# Designing a minibinder against a PH domain-containing protein

The target was a PH domain-containing protein from Tissierellia bacterium.

Target sequence: MAKFIRDFKGNFNEVIEFSKNVILDSSMSSSLEDEVFYNVNNVKIGVMVFERYSITGGNRLSLTLTVVGFEDEIEITAITSGGSQGIFFKINTIGEEEFLTEYAKKLVKYIEN

Starting binder sequence: MSSRFSARFLRAMIALFPAVSSPRIRQALVQTVSARAEDYELTPEERALVEEFERLVRAARRS

Structure prediction before any mutation:
């Protein structure tokens, strides 16, 4: 399981749209499997679960993206995990890091602009 | 000033968890809280909020 945590100033809806585009465009097998959006006391929360198939690992990888917004403050947590078949899954660790790093690099560039 | 695990984040997770019925989303919230709690030295307030969240998770697993 790999994780990326970043807090920055931004717009909640823009970050959601950017993130969906980047992740879904990252591979032909990328898909949005579930999502929920919630508002409470001016705090916006979006949780999205993406999956993509790893040809190298022969398994599915998931990326869970949790975005919390308050005013112009954004808190992002991204977590990737490999398949549940749990045998020799050192290969799953590499795939998890690659999936996460692709998103993290694009997010960092987005923040810097 | 570096980013810190925030009480606002934890309160949001506590509010959202009982509102969600999807097992996939619930598991995502559990993983998210755990991942952020590992990254920071928790204040007493943050520790109490994590414990409250964990109680919600355990209660949901019994029902």
């Amino acid at each position: 399981m790999a994780k990326f945590i970043r807090d920055f100033k931004g717009n909640f809806n823009e970050v959601i749209e950017f993130s969906k585009n980047v992740i879904l465009d990252s591979s032909m097998s990328s898909s949005l499997e579930d999502e929920v959006f919630y508002n409470v006391n001016n705090v916006k929360i979006g949780v999205m679960v993406f999956e993509r198939y790893s040809i190298t690992g022969g398994n599915r990888l998931s990326l869970t993206l949790t975005v919390v917004g308050f005013e112009d403050e954004i808190e992002i947590t991204a977590i990737t995990s490999g398949g549940s078949q749990g045998i020799f899954f050192k290969i799953n660790t590499i795939g998890e890091e690659e999936f996460l790093t692709e998103y993290a690099k694009k997010l960092v560039k987005y923040i810097e602009n | 000033m570096s980013s810190r695990f925030s009480a606002r984040f934890l309160r949001a997770m506590i509010a959202l968890f009982p509102a969600v019925s999807s097992p996939r989303i619930r598991q995502a919230l559990v993983q998210t809280v755990s991942a952020r709690a590992e990254d920071y030295e928790l204040t007493p307030e943050e520790r109490a909020l994590v414990e409250e969240f964990e109680r919600l998770v355990r209660a949901a697993r019994r029902s």

All structures and changes in binding described here were computed, not measured.

## Helix 1 and the start of helix 2

The first mutant changed M to Y at position 13, in binder helix 1, where the methionine had packed against target I45. Adding this mutation was predicted to tighten binding, so the mutant became the parent. The tyrosine lay against target T66 and V68 instead. Binder F9 gained contact with target V43, G69 and F70, while binder R8 lost its salt bridge to target E73. The ring probably seated the helix more snugly on the target's strands.

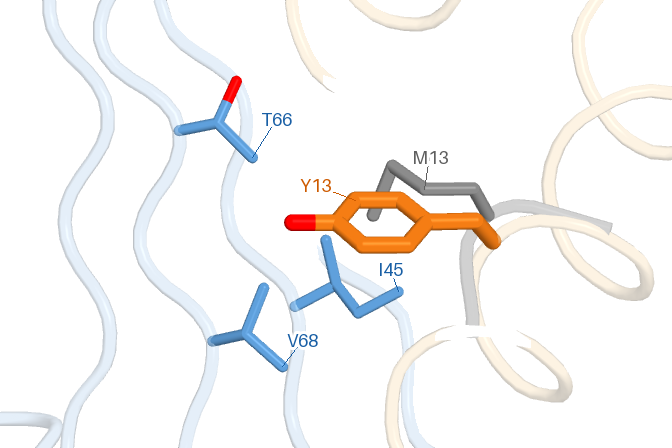
M to Y at binder position 13 with target I45, T66 and V68, showing the old side chain in gray, the new one in orange and target residues in blue. Each close-up shows one of several predicted models, with close polar atoms joined by dashes; some don't hold up in repeat predictions, and the text doesn't count them.

Next came R to W at position 8 and L to F at position 16. Binder R8 had rested on target V43 and F70, and binder L16 on target V36, Y38 and I45. Predicted binding was severely impaired, and both mutations were dropped. The rings kept the same partners, but binder V20 lost target V36. Extra bulk may have disturbed the fit, though neither mutation could be blamed individually.

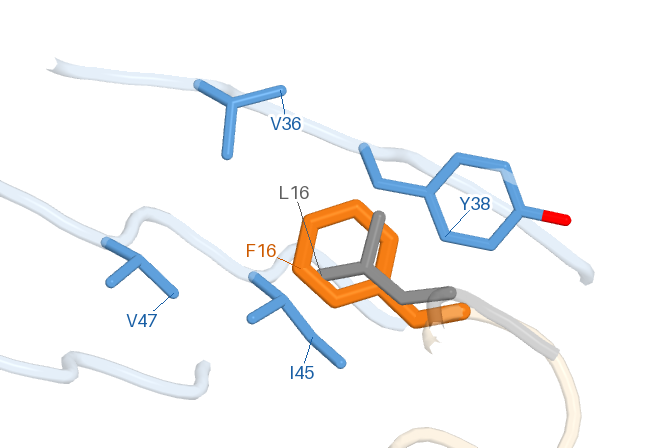
L to F at binder position 16, with target V36, Y38, I45 and V47.

Another mutant combined S to H at position 6 with I to N at position 25. Binder S6 had only grazed target E75, whereas I25, in helix 2, had packed against target D34, E35, V36 and V47. Computed affinity fell relative to the parent. The histidine remained marginal and the asparagine kept only target V36, while binder A12, Y13 and L16 each lost some packing. That loosening was a plausible cause, but the mutations were not tested separately.

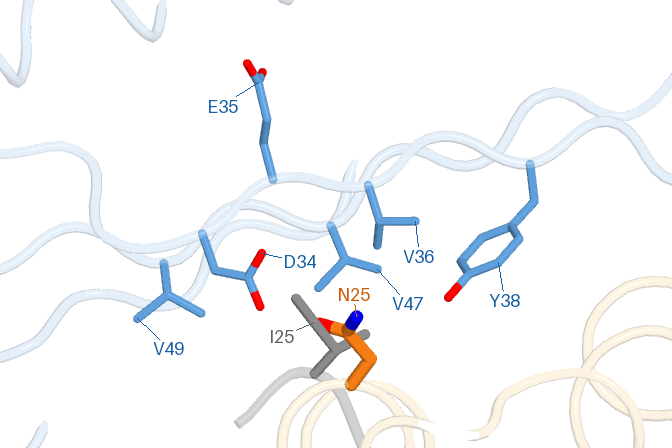
I to N at binder position 25, with target D34, E35, V36, Y38, V47 and V49.

R to F at position 8 was then paired with A to L at position 19. The arginine had touched target V43 and F70, and the alanine target Y38. Taken together, these appeared to disfavor binding in the model. Both sites kept their partners, and binder L19 added a backbone hydrogen bond with target Y38, but binder L16 and V20 came away from target V36. As before, larger side chains on helix 1 may have pried that patch apart.

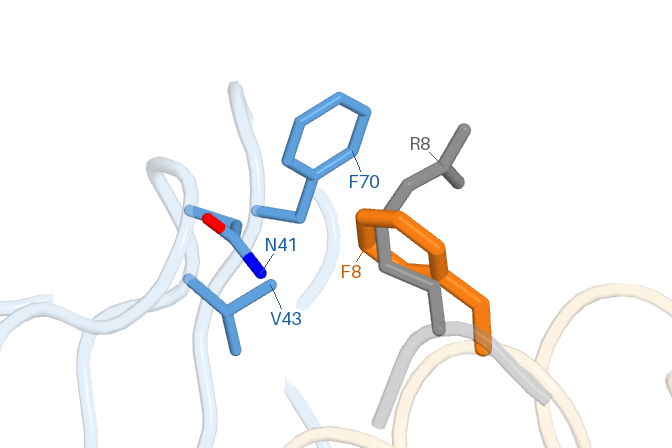
R to F at binder position 8, with target N41, V43 and F70.

## Contacts around target K3, I5 and D7

The next mutations were A to S at position 28 and R to Y at position 36. Binder A28 had sat on target T64. Binder R36 had packed on target I5, E75 and T77, with salt bridges to D7 and E75 and hydrogen bonds to T77 and the I76 backbone. The prediction was no gain, no loss, so the parent stayed. The serine hydrogen-bonded to target T64, while the tyrosine only brushed target I5 and E75. Either the changes offset each other, or the arginine's polar network was worth less than it looked.

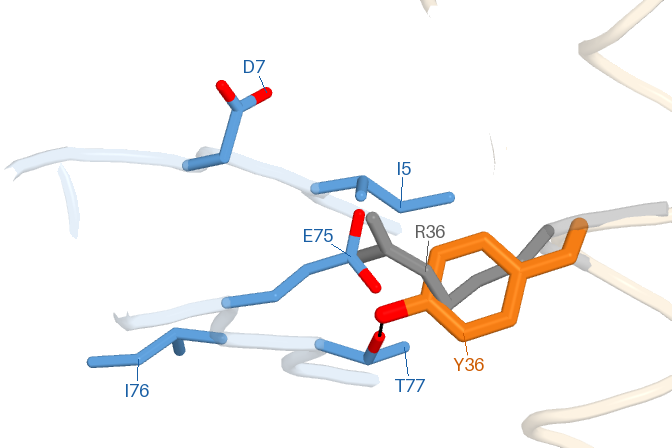
R to Y at binder position 36, with target I5, D7, E75, I76 and T77.

L to G at position 16 came with Y to Q at position 40. The leucine had covered target V36, Y38 and I45, and the tyrosine, in a loop, had hydrogen-bonded to target D7. The model suggested that affinity stayed where it was. The glycine scarcely reached the target, the glutamine made no lasting contact, and binder A12, A19 and V20 lost packing too. The contacts did not explain this tolerance, and neither mutation was kept.

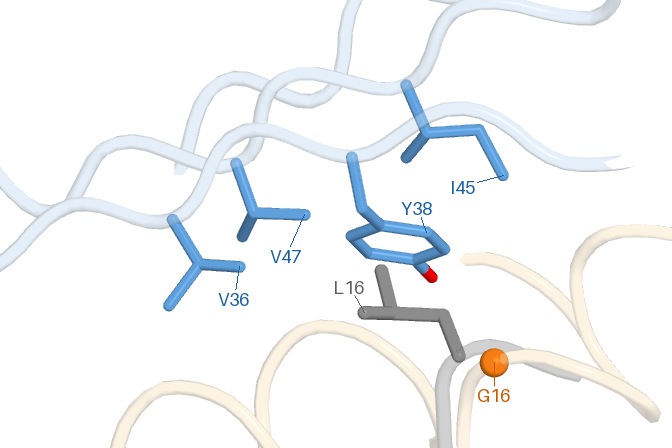
L to G at binder position 16, with target V36, Y38, I45 and V47.

D to H at position 39 replaced a helix 2 residue that had formed a salt bridge with target K3 and packed on target I5. This mutation was expected to make binding tighter, and it joined Y13 in the new parent. The histidine kept I5 but lost the salt bridge, and binder A35 lost its backbone hydrogen bond to target K3. No new contact accounted for the gain. Possibly it helped to remove a negative charge from beside a hydrophobic residue, on a target rich in acidic groups.

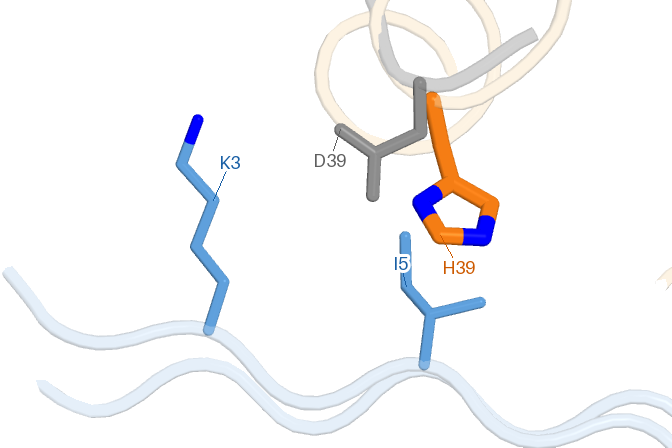
D to H at binder position 39, with target K3 and I5.

S to P at position 2 altered the binder's N-terminal loop, where the serine had just grazed target D7. Binding was predicted to be essentially unchanged, and the serine stayed. The proline had no steady partner, so this position probably contributed little.

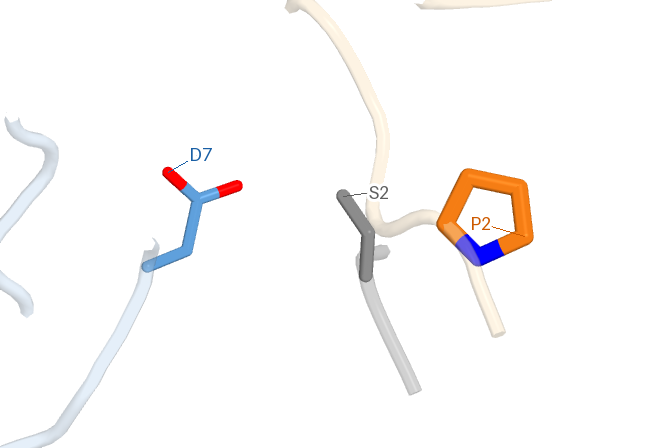
S to P at binder position 2, with target D7.

## The helices over target I45, V47 and T66

I to L at position 25 revisited the residue lying on target D34, E35, V36 and V47. The mutant's computed affinity roughly matched the parent's, and the isoleucine was retained. Leucine reached the same residues, and binder L16 regained a contact with target V36 that had lapsed when H39 came in. The site apparently accepted either branching pattern.

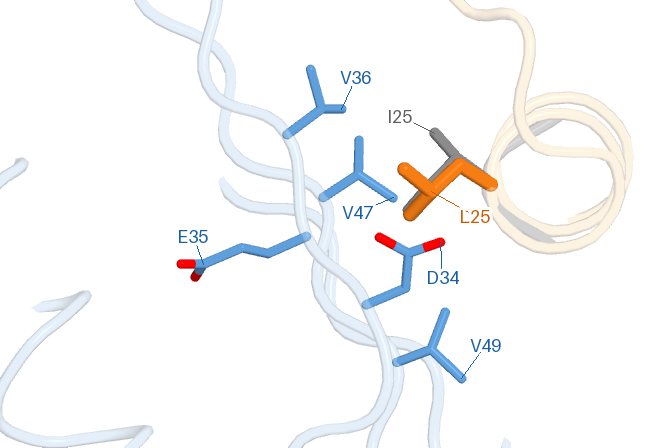
I to L at binder position 25, with target D34, E35, V36, V47 and V49.

A to V at position 12 was tried with T to L at position 32. The alanine had packed against target V43 and I45, and the threonine against target T66 and T77, with a hydrogen bond to T66. As a pair, these appeared to strongly disfavor binding in the prediction. The valine also reached target V40, while the leucine kept the packing but could not make the hydrogen bond. Crowding at position 12, the lost bond, or both could have been responsible.

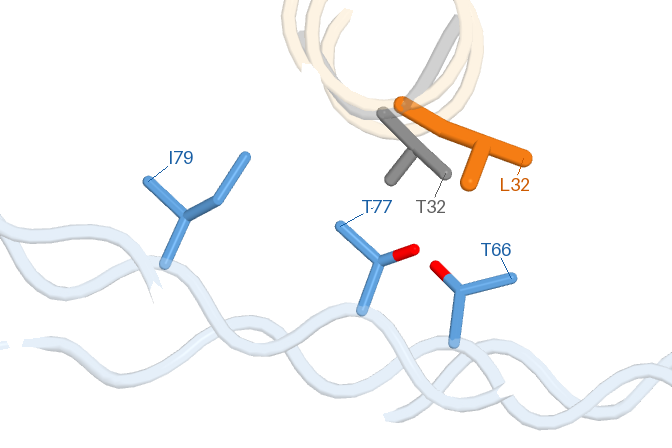
T to L at binder position 32, with target T66, T77 and I79.

The following mutant carried A to K at position 12, the site against target V43 and I45, plus I to L at position 25, the site on target D34, E35, V36 and V47. This one was a drop, predicted to bind far worse. The binder shifted: its K12 lay on target V43 and F70, its L25 moved toward target Y38 and I45, and its R8 traded packing for a salt bridge with target E73. Since L25 alone had been neutral, the lysine was the likely cause. Together with the valine result, that suggested little room at position 12.

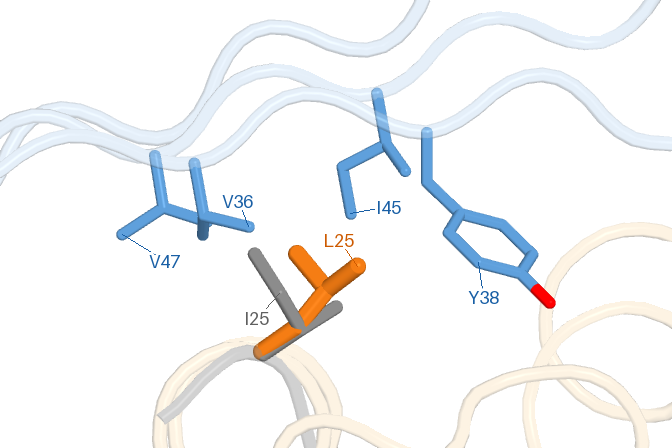
I to L at binder position 25, with the old binder laid onto the new pose and target V36, Y38, I45 and V47 drawn.

I to Q at position 25 was next combined with A to H at position 28. The isoleucine had spanned target D34 to V36 and V47, and the alanine had touched target T64. The model left affinity about where it was, so neither was adopted. The glutamine hydrogen-bonded to target D34 and kept V36, while the histidine spread over target V47, V49 and T64. These gains may have offset lost packing, including that of binder Y13 on target V68.

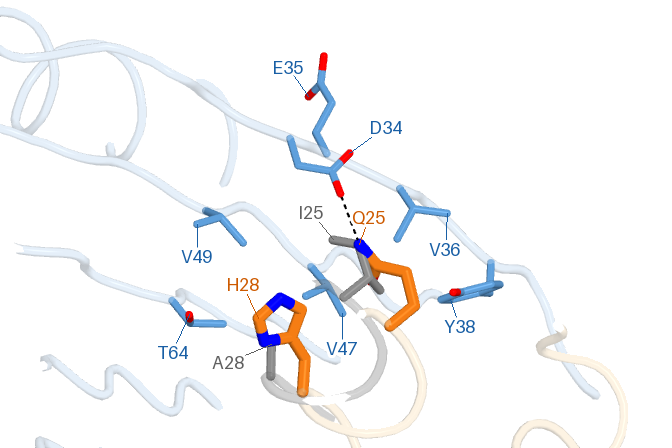
I to Q at binder position 25 and A to H at position 28, with target D34, V36, V47, V49 and T64 among the residues drawn.

L to R at position 29 changed a helix 2 residue that had packed on target V47. Introducing it was predicted to weaken binding, and the leucine stayed. The arginine made only glancing contact with target Y38 and V47. A charged side chain was presumably a poor cover for this nonpolar spot.

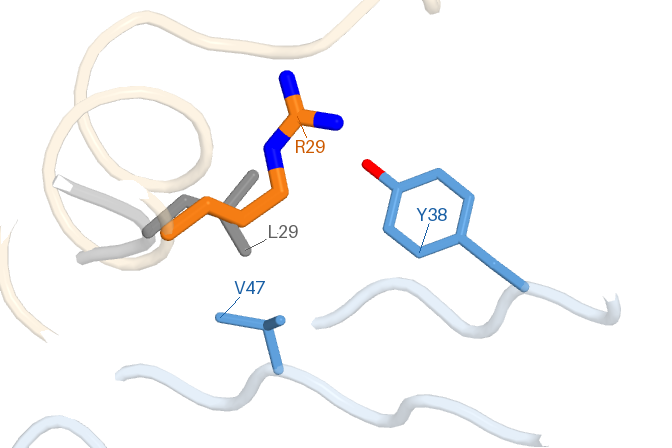
L to R at binder position 29, with target Y38 and V47.

## Around target I5, F70 and E75

H to R at position 39 tested the residue resting on target I5. Modelled binding was about unchanged, so the histidine remained. The arginine also packed on I5, which fitted the idea that removing the aspartate had mattered more than the choice of replacement.

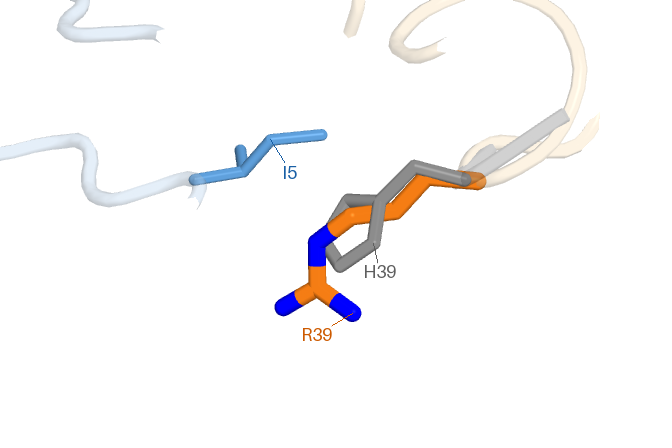
H to R at binder position 39, with target I5.

R to E at position 8 came with F to Y at position 9. The arginine had leaned on target V43 and F70, and the phenylalanine on target V43, V68, G69, F70 and E75. Predicted affinity was level with the parent's, and neither was carried forward. The glutamate only skimmed V43, while the tyrosine kept its predecessor's partners except G69. This hinted that the ring at position 9 mattered more than the arginine beside it.

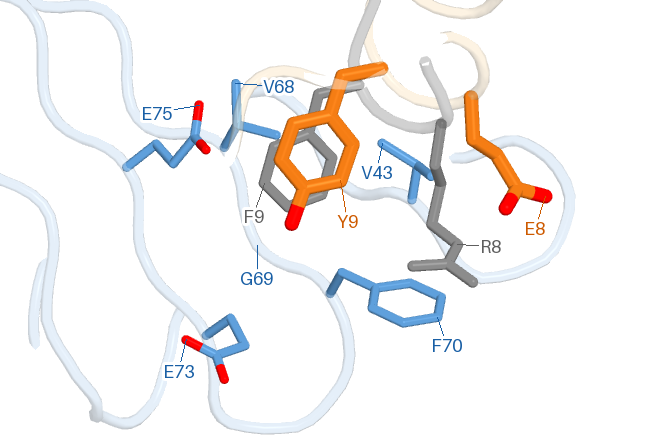
F to Y at binder position 9 and R to E at position 8, with target V43, V68, G69, F70, E73 and E75.

F to W at position 9 was paired with R to F at position 36. Binder F9 had occupied the patch around target V68 and F70, and binder R36 had held its polar network with target D7, E75, I76 and T77. Taken together, the mutations appeared to favor binding in the model, and both entered the parent. The tryptophan kept the old contacts and added target E73, while the new phenylalanine packed only on target E75. Binder F5 also gained target F70 and E73, and binder Q31 reached target M1. Broader packing may have outweighed the lost polar bonds, but neither mutation could be credited alone.

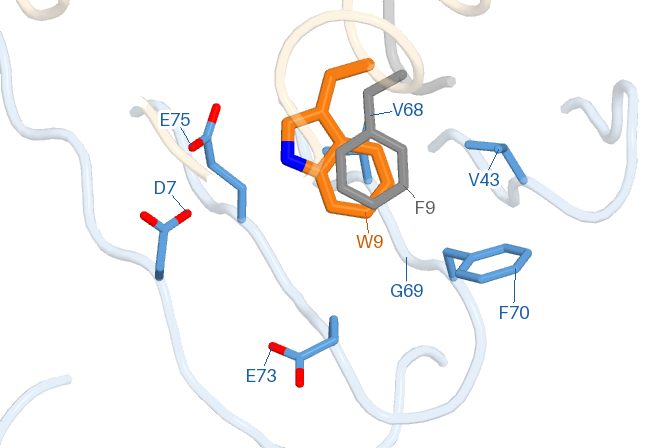
F to W at binder position 9, with target V43, V68, G69, F70, E73 and E75 among the residues drawn.

Y to H at position 40 changed a loop residue that had hydrogen-bonded to target D7 and E75 and packed on E75. The prediction showed neither gain nor loss, and the tyrosine was kept. The histidine retained just the hydrogen bond to E75, suggesting that the other contacts added little.

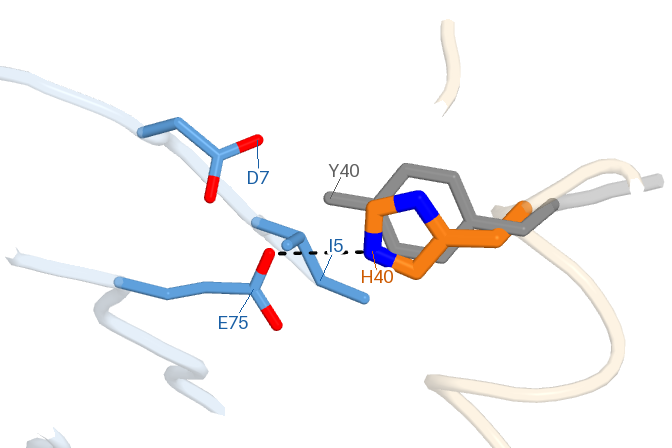
Y to H at binder position 40, with target I5, D7 and E75.

## What the target wants from a binder

The best design carried F to W at position 9, M to Y at 13, R to F at 36 and D to H at 39. It was predicted to bind far better than the starting binder, with a confidently modelled interface.

Final binder sequence: MSSRFSARWLRAYIALFPAVSSPRIRQALVQTVSAFAEHYELTPEERALVEEFERLVRAARRS

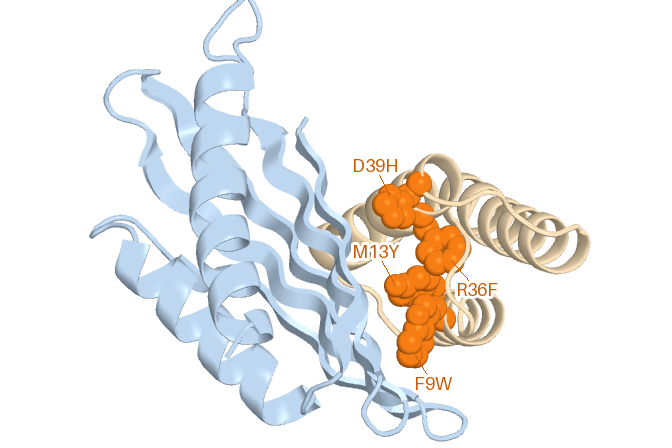
The final complex, with the target in pale blue, the binder in pale orange and the side chains that differ from the start as orange spheres.

The predictions favored two helices covering the nonpolar face of the target's strands. On helix 1, that meant aromatic rings at binder positions 9 and 13, over target V43, T66, V68 and F70, with a small alanine at 12 against target V43 and I45.

On helix 2, they favored leucine at binder position 29 by target V47, and histidine or arginine over aspartate at 39 by target I5. Isoleucine and leucine served equally at 25, over target V36 and V47. Binder T32, hydrogen-bonded to target T66, looked worth keeping, though it was never changed alone. Binder R24 and E38 retained salt bridges to target E33 and E51 and to target K3, respectively, but went untested. Positions 2 and 40 were tolerant, and 36 did not need its arginine.

The predictions argued against larger residues at binder position 12 and arginine at 29. Less certainly, since they came in pairs, they disfavored rings at 8, extra bulk at 16 or 19, and asparagine at 25. Overall, well-fitted packing seemed a better guide to predicted binding than preserving every salt bridge.